Reading a minibinder's interface with a recombinase-family protein

The target is a resolvase/invertase-type recombinase catalytic domain-containing protein, possibly shown as a single domain: MKNKKIIGYIRISTKKQKLERQEENILKIYPEAKIIKEVFTGTTQNRPEWQKLKKKVDNSYKLIFDSVSRMSRNADEGVEEYFELLEKGVELEFLKEPYINTKVYEEQLKINNSIQVEDKNLNETILKGVREYLKRIAAQQIRIAFEQAEKEVLDLRERTKEGLRETKKRGTKLGRVKGKVYETKKSKEMKEKIKKLSKDFDGNLKDIEILDLLKIARMSYYKYKKQLFKEIQIQTIKENNL

The starting binder is a helical protein of 78 residues: MSKEEVLEAAEMFEEIVKGFAKKGLVEKEDAEEILEELKEKIAESDDPEEISEFLFFATPKLFRKVKRVLRRRRRRRR

The site is mostly helical and spans two stretches of the target, roughly Tyr99 to Glu147 and Lys199 to Leu242. Every structure and every effect on binding described here comes from computation rather than experiment. Substitutions are always in the binder, and each variant is compared with the template, the best design so far.

What does Pro60Leu + Phe63Val do? In the third helix, Pro60 grazes target Gln108, while Phe63 rests against target Gln108, Ile111, Asn112 and Val130. Computed binding goes down sharply, and the variant cannot be placed reliably. Valine probably leaves much of the ring's space empty, though replacing proline could also alter the helix.

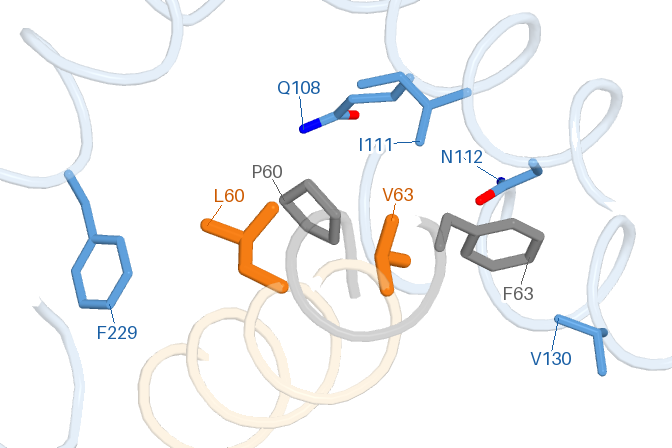
Pro60Leu + Phe63Val near target Gln108, Ile111, Asn112 and Val130, with old side chains gray, new ones orange and target residues blue. Each close-up shows one of several predicted models, with close polar atoms joined by dashes; the text counts only contacts that most of the models share.

How does Phe13Ile + Leu55Ile fare? Phe13, in the first helix, meets target Tyr133, and Leu55, in the third, meets target Ile137. Computed binding goes far down, with no trustworthy pose. Both positions stay hydrophobic, so shape may be the problem: isoleucine branches close to the backbone and fills space differently.

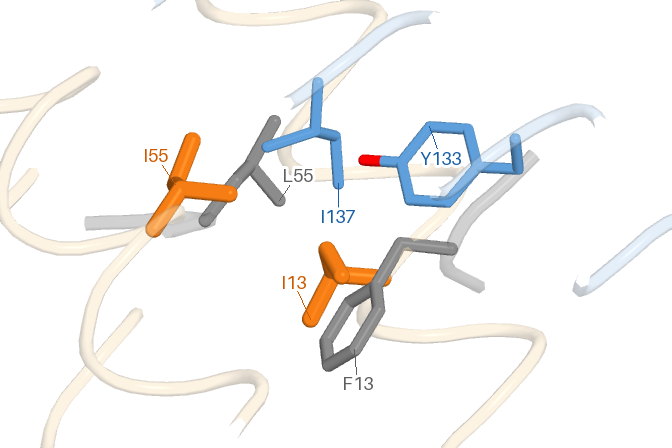
Phe13Ile + Leu55Ile beside target Tyr133 and Ile137.

What follows from Phe56Lys + Phe63Ile? Phe56 lies among target Tyr99, Val104, Ile137, Gln141 and Gln233, and Phe63 covers the patch around target Ile111 and Val130. Computed binding drops steeply, and the binder's position becomes uncertain. A charge in partly nonpolar surroundings or the smaller side chain at 63 could be responsible.

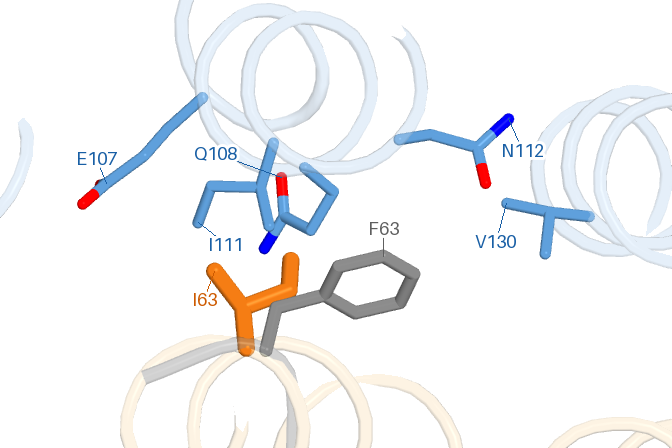
Phe63Ile, overlaid on the template's pose, near target Gln108, Ile111, Asn112 and Val130.

What about Glu37Asp + Phe57Tyr? Glu37, in the second helix, forms a salt bridge with target Lys199 near the like-charged target Asp200. Phe57 touches target Phe229, Ile232 and Gln233. Computed binding holds about level. Asp37 keeps the salt bridge and Tyr57 still meets Phe229, so retaining the charge and the ring seems sufficient here.

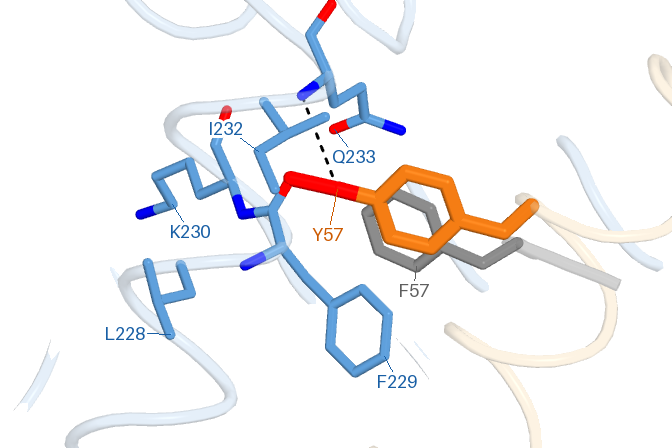
Phe57Tyr near target Phe229, Ile232 and Gln233.

How does the interface respond to Ile16Trp + Val66Met? Ile16 sits against target Val130 and Tyr133, and Val66 against target Ile111 and Ile115. Computed binding goes down heavily, leaving no dependable pose. Both replacements are larger and may crowd surfaces that already fit closely.

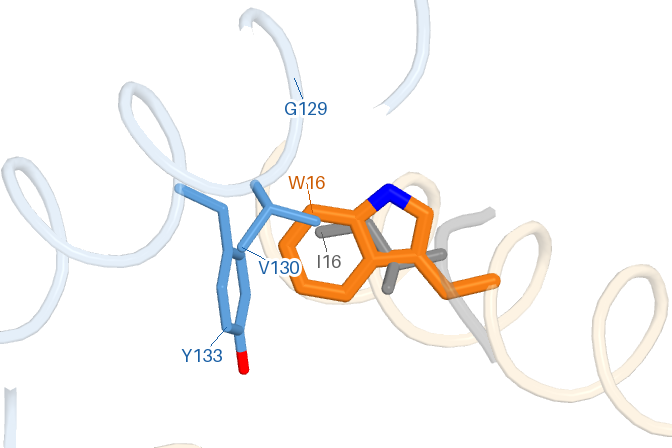
Ile16Trp beside target Gly129, Val130 and Tyr133.

What is the effect of Glu40Gln + Phe56Asp? Glu40 pairs with target Lys206, and Phe56 occupies its niche by target Tyr99 and Ile137. Computed binding falls a long way, and no clear placement emerges. Glutamine cannot form the salt bridge, and aspartate is costly to shield from water, so either may contribute.

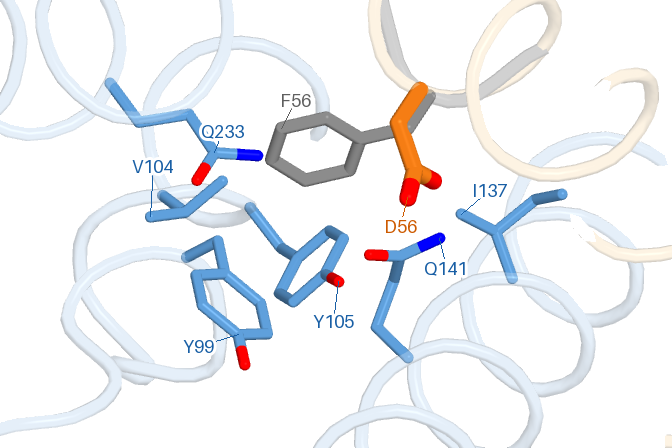
Phe56Asp, overlaid on the template's pose, among target Tyr99, Val104, Ile137 and Gln141.

Where does Phe56Asn + Phe57Val lead? The first ring contacts the target's Tyr99 and Ile137 region, and the second its helix around Phe229. Computed binding is essentially unchanged. Asn56 stays against target Ile137 and Gln141, while Val57 has no lasting partner. Neither ring appears indispensable in this template, which suggests that charge at 56, or the accompanying substitutions, mattered more in the earlier losses.

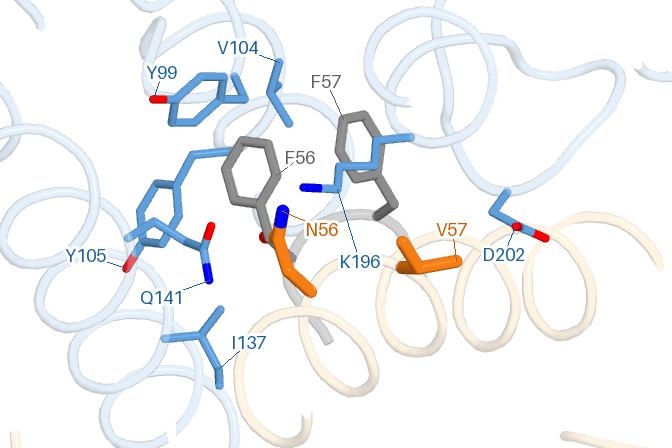
Phe56Asn + Phe57Val with target Tyr99, Val104, Ile137 and Gln141.

What happens with Glu53Asn + Lys67Phe? Both lie in the third helix, where Glu53 only brushes target Gln141, Ile144, Lys226 and Phe229, and Lys67 leans on target Ile111. Computed binding goes up, and this variant becomes the template. Asn53 hydrogen-bonds to Gln141, whereas Phe67 makes no consistent contact in this model. The new amide pairing is a plausible cause, although the two substitutions are not separated.

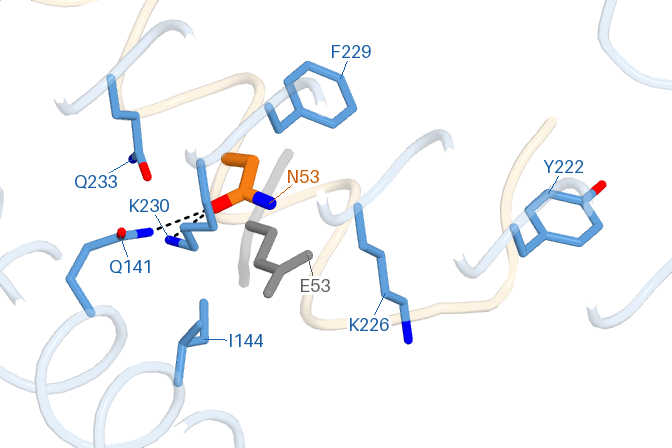
Glu53Asn near target Gln141, Ile144, Tyr222 and Lys226.

What comes of Glu33Asp + Lys61Arg? Neither Glu33, in the second helix, nor Lys61, in the third, has a regular partner on the target. Computed binding goes up, and both substitutions join the template. Asp33 remains unengaged, but Arg61 forms a salt bridge with target Asp200 and lies against target Lys199 despite their shared charge. Arginine's longer reach and broad charged tip probably let it engage this loop.

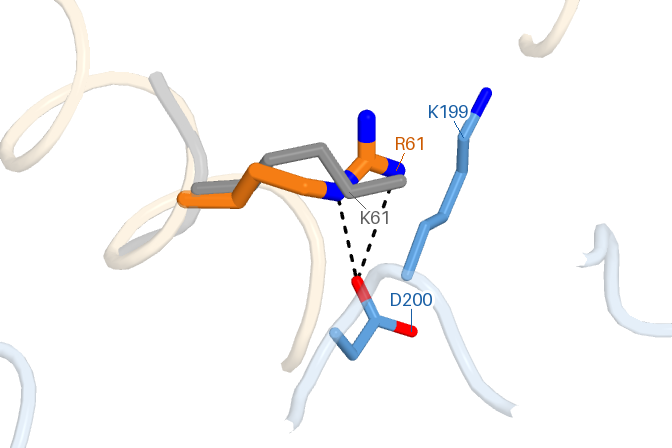
Lys61Arg beside target Lys199 and Asp200, with the earlier binder overlaid on the new pose.

How does Leu55Arg + Pro60Ser compare? Leu55 contacts target Ile137, and in the current template Pro60 contacts target Ile232. Computed binding goes down sharply, without a credible pose. Both substitutions put polar groups against isoleucines, and Arg55 may also be repelled by nearby target Arg136.

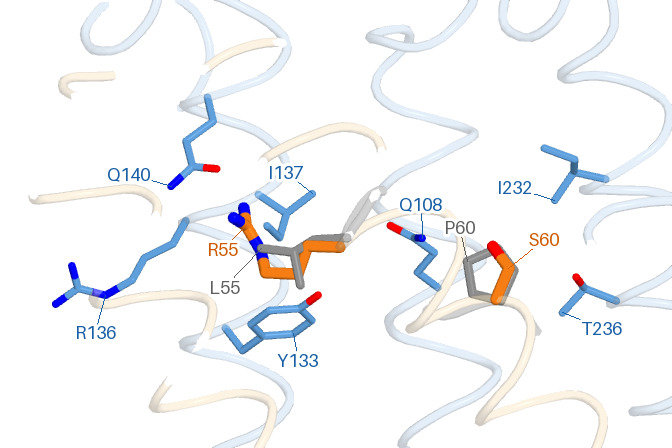
Leu55Arg + Pro60Ser, overlaid on the template's pose, near target Arg136, Ile137 and Ile232.

What does Lys3Leu + Glu37Asp change? Lys3, in the first helix, has no stable target contact, while Glu37 lies against target Lys199 and Lys206 and forms a salt bridge with the former. Computed binding stays about the same. Leu3 finds no partner and Asp37 preserves the bridge, again suggesting that either acid serves at 37.

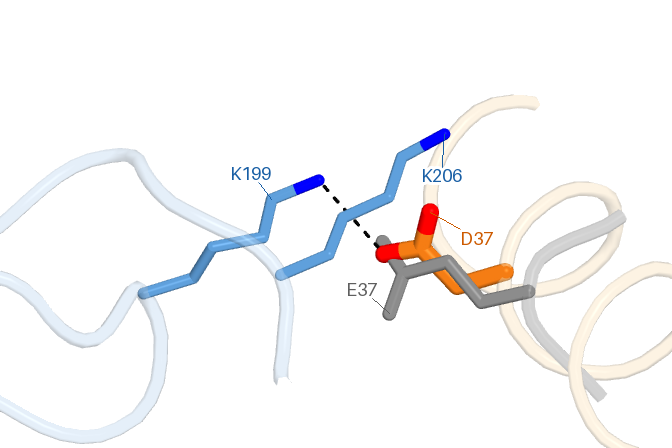
Glu37Asp with target Lys199 and Lys206.

What results from Met12Leu + Phe63Leu? Met12 stretches across target Glu132, Tyr133 and Arg136, and Phe63 now nestles among target Ile111, Ile115, Val130 and Leu134. Computed binding goes far down. Leu12 merely skims Tyr133, and Leu63 loses steady contact altogether. Leucine seems to lack the reach needed at both positions, however conservative the exchanges look.

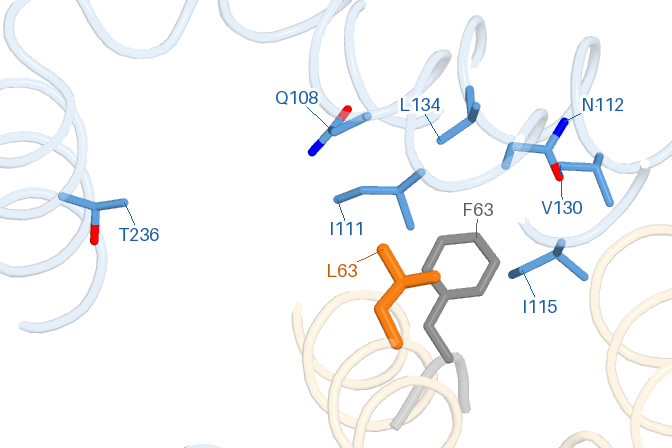
Phe63Leu near target Ile111, Ile115, Val130 and Leu134.

How does Phe56Leu + Arg61Leu perform? Phe56 touches target Tyr99, Ile137 and Gln141, and Arg61 pairs with target Asp200. Computed binding goes down by a large margin. Leu56 keeps Tyr99 and Gln141 but loses Ile137, and Leu61 touches Asp200 without balancing its charge. Binder Glu37 also loses its bridge to target Lys199. Since asparagine was tolerated at 56 earlier, the disrupted charge pairs are the likelier cause.

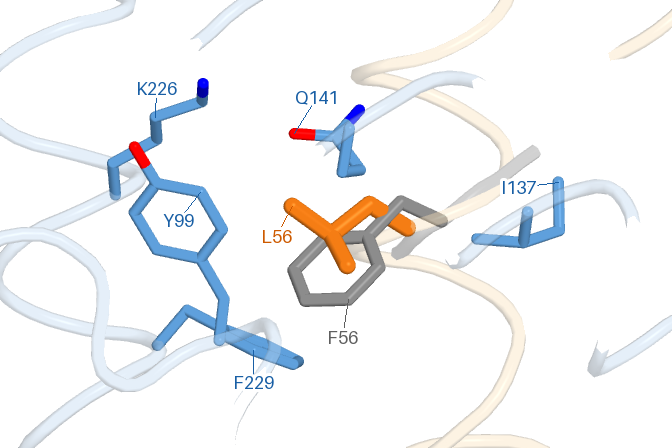
Phe56Leu among target Tyr99, Ile137 and Gln141.

What about Phe20Met + Phe56Asp? Phe20, in the first helix, covers target Ile115 and Ile126, while Phe56 sits by target Tyr99, Ile137 and Gln141. Computed binding drops steeply, and the pose is unresolved. This fits a dislike of charge at 56, but methionine may also cover the isoleucines less well than a ring.

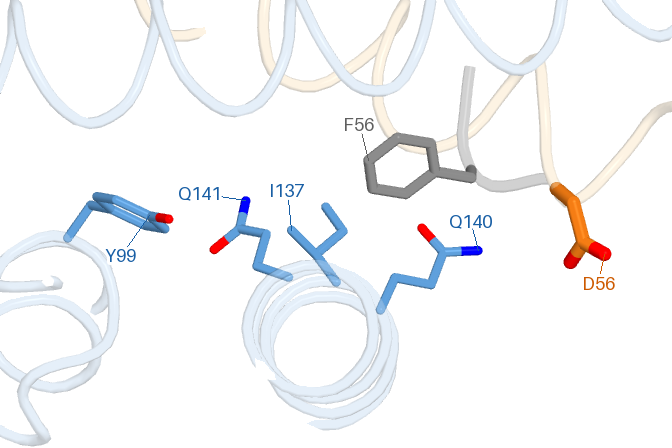
Phe56Asp near target Tyr99, Ile137, Gln140 and Gln141.

What does Leu25Phe + Phe67Lys do? Leu25, in a loop, touches target Asp119 and Leu122. Phe67 has by now settled against target Ile111, Ser114, Ile115, Glu239 and Asn240. Computed binding is roughly unchanged, so the template stays. Phe25 adds contact with Ile115, while Lys67 retains only Ile111. The effects may offset each other, or the ring at 67 may contribute little.

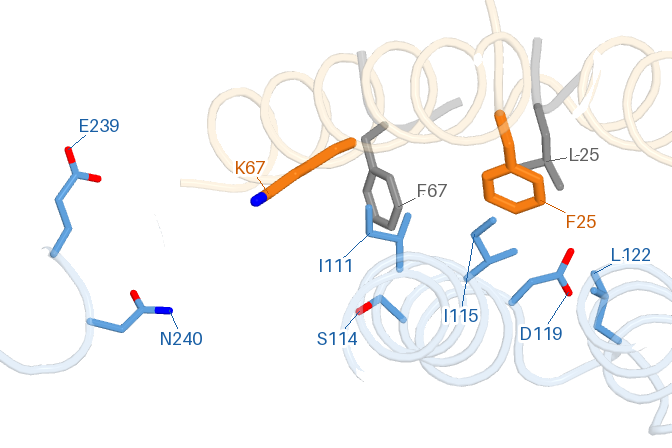
Leu25Phe + Phe67Lys with target Ile111, Ile115, Asp119, Leu122 and Glu239.

How does Ile16Met + Phe63Val turn out? Ile16 meets target Val130 and Tyr133, and Phe63 meets the adjoining patch of target Ile111, Ile115, Val130 and Leu134. Computed binding goes down heavily, with no reliable placement. Every smaller side chain tried at 63 accompanies a large loss, which implicates the missing ring, though flexible methionine may also fit poorly at 16.

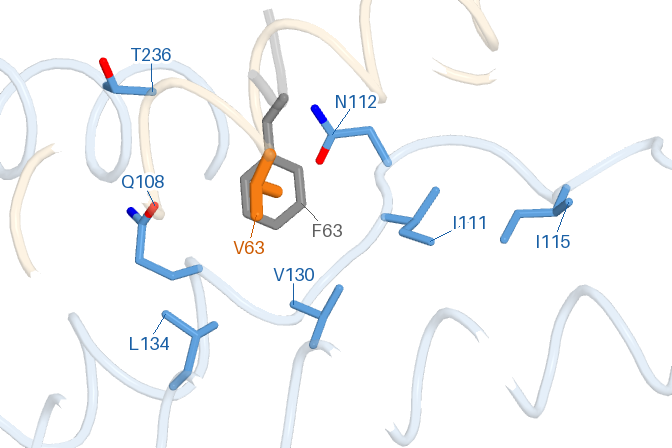
Phe63Val near target Ile111, Ile115, Val130 and Leu134.

What is the effect of Phe57Tyr + Arg61Lys? Phe57 now lies against target Asp200, Lys225, Lys226 and Ile232, and Arg61 holds its salt bridge with Asp200. Computed binding goes down, and the binder shifts. Tyr57 only grazes target Asp202, Lys61 has no consistent partner, and binder Glu37 loses its bridge to target Lys199. Tyrosine was tolerated in the starting template, so losing arginine is the likelier explanation, although the surroundings of 57 have changed since then.

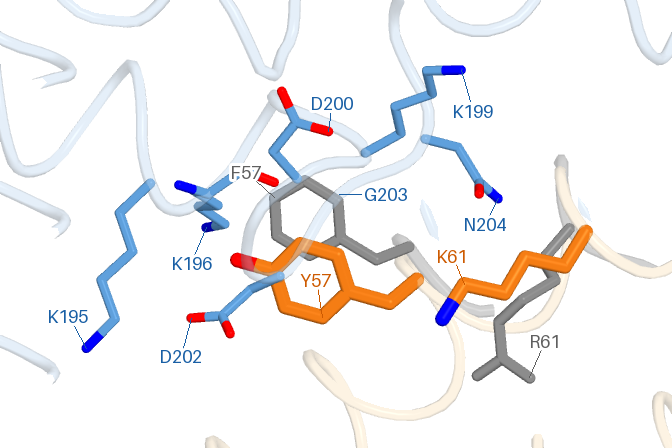
Phe57Tyr + Arg61Lys near target Lys199, Asp200 and Asp202.

The best design carries Glu33Asp + Glu53Asn + Lys61Arg + Lys67Phe, with a confidently modelled interface and computed binding far above that of the start: MSKEEVLEAAEMFEEIVKGFAKKGLVEKEDAEDILEELKEKIAESDDPEEISNFLFFATPRLFRKVFRVLRRRRRRRR

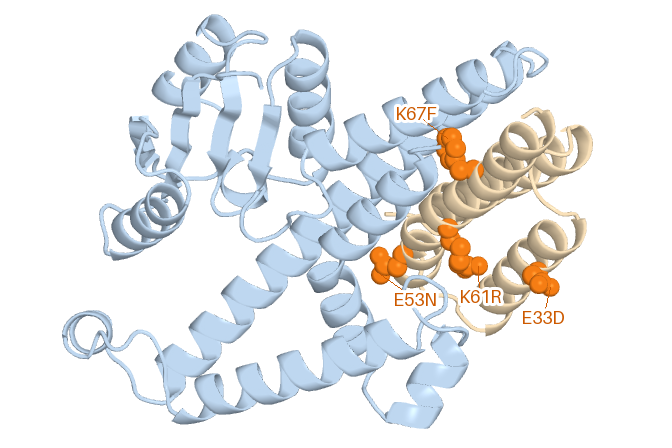
The final complex, with the target pale blue, the binder pale orange and side chains that differ from the start as orange spheres.

The predictions favor a closely fitted hydrophobic face against the target surface running from Ile111 to Ile137. The most consistent preference is for phenylalanine at binder position 63. Around it, they favor keeping Met12, Phe13, Ile16, Phe20, Leu55, Pro60 and Val66, although paired substitutions leave each one's share uncertain.

Among the polar contacts, they favor asparagine at 53 to hydrogen-bond with target Gln141, arginine at 61 to reach target Asp200, and either acid at 37 to pair with target Lys199. Binder positions 3, 25, 57 and 67 appear more forgiving, and 56 accepts asparagine in the starting template. The changes to avoid are smaller side chains at 63, charge at 55 or 56, extra bulk at 16 and 66, and leucine or lysine in place of Arg61.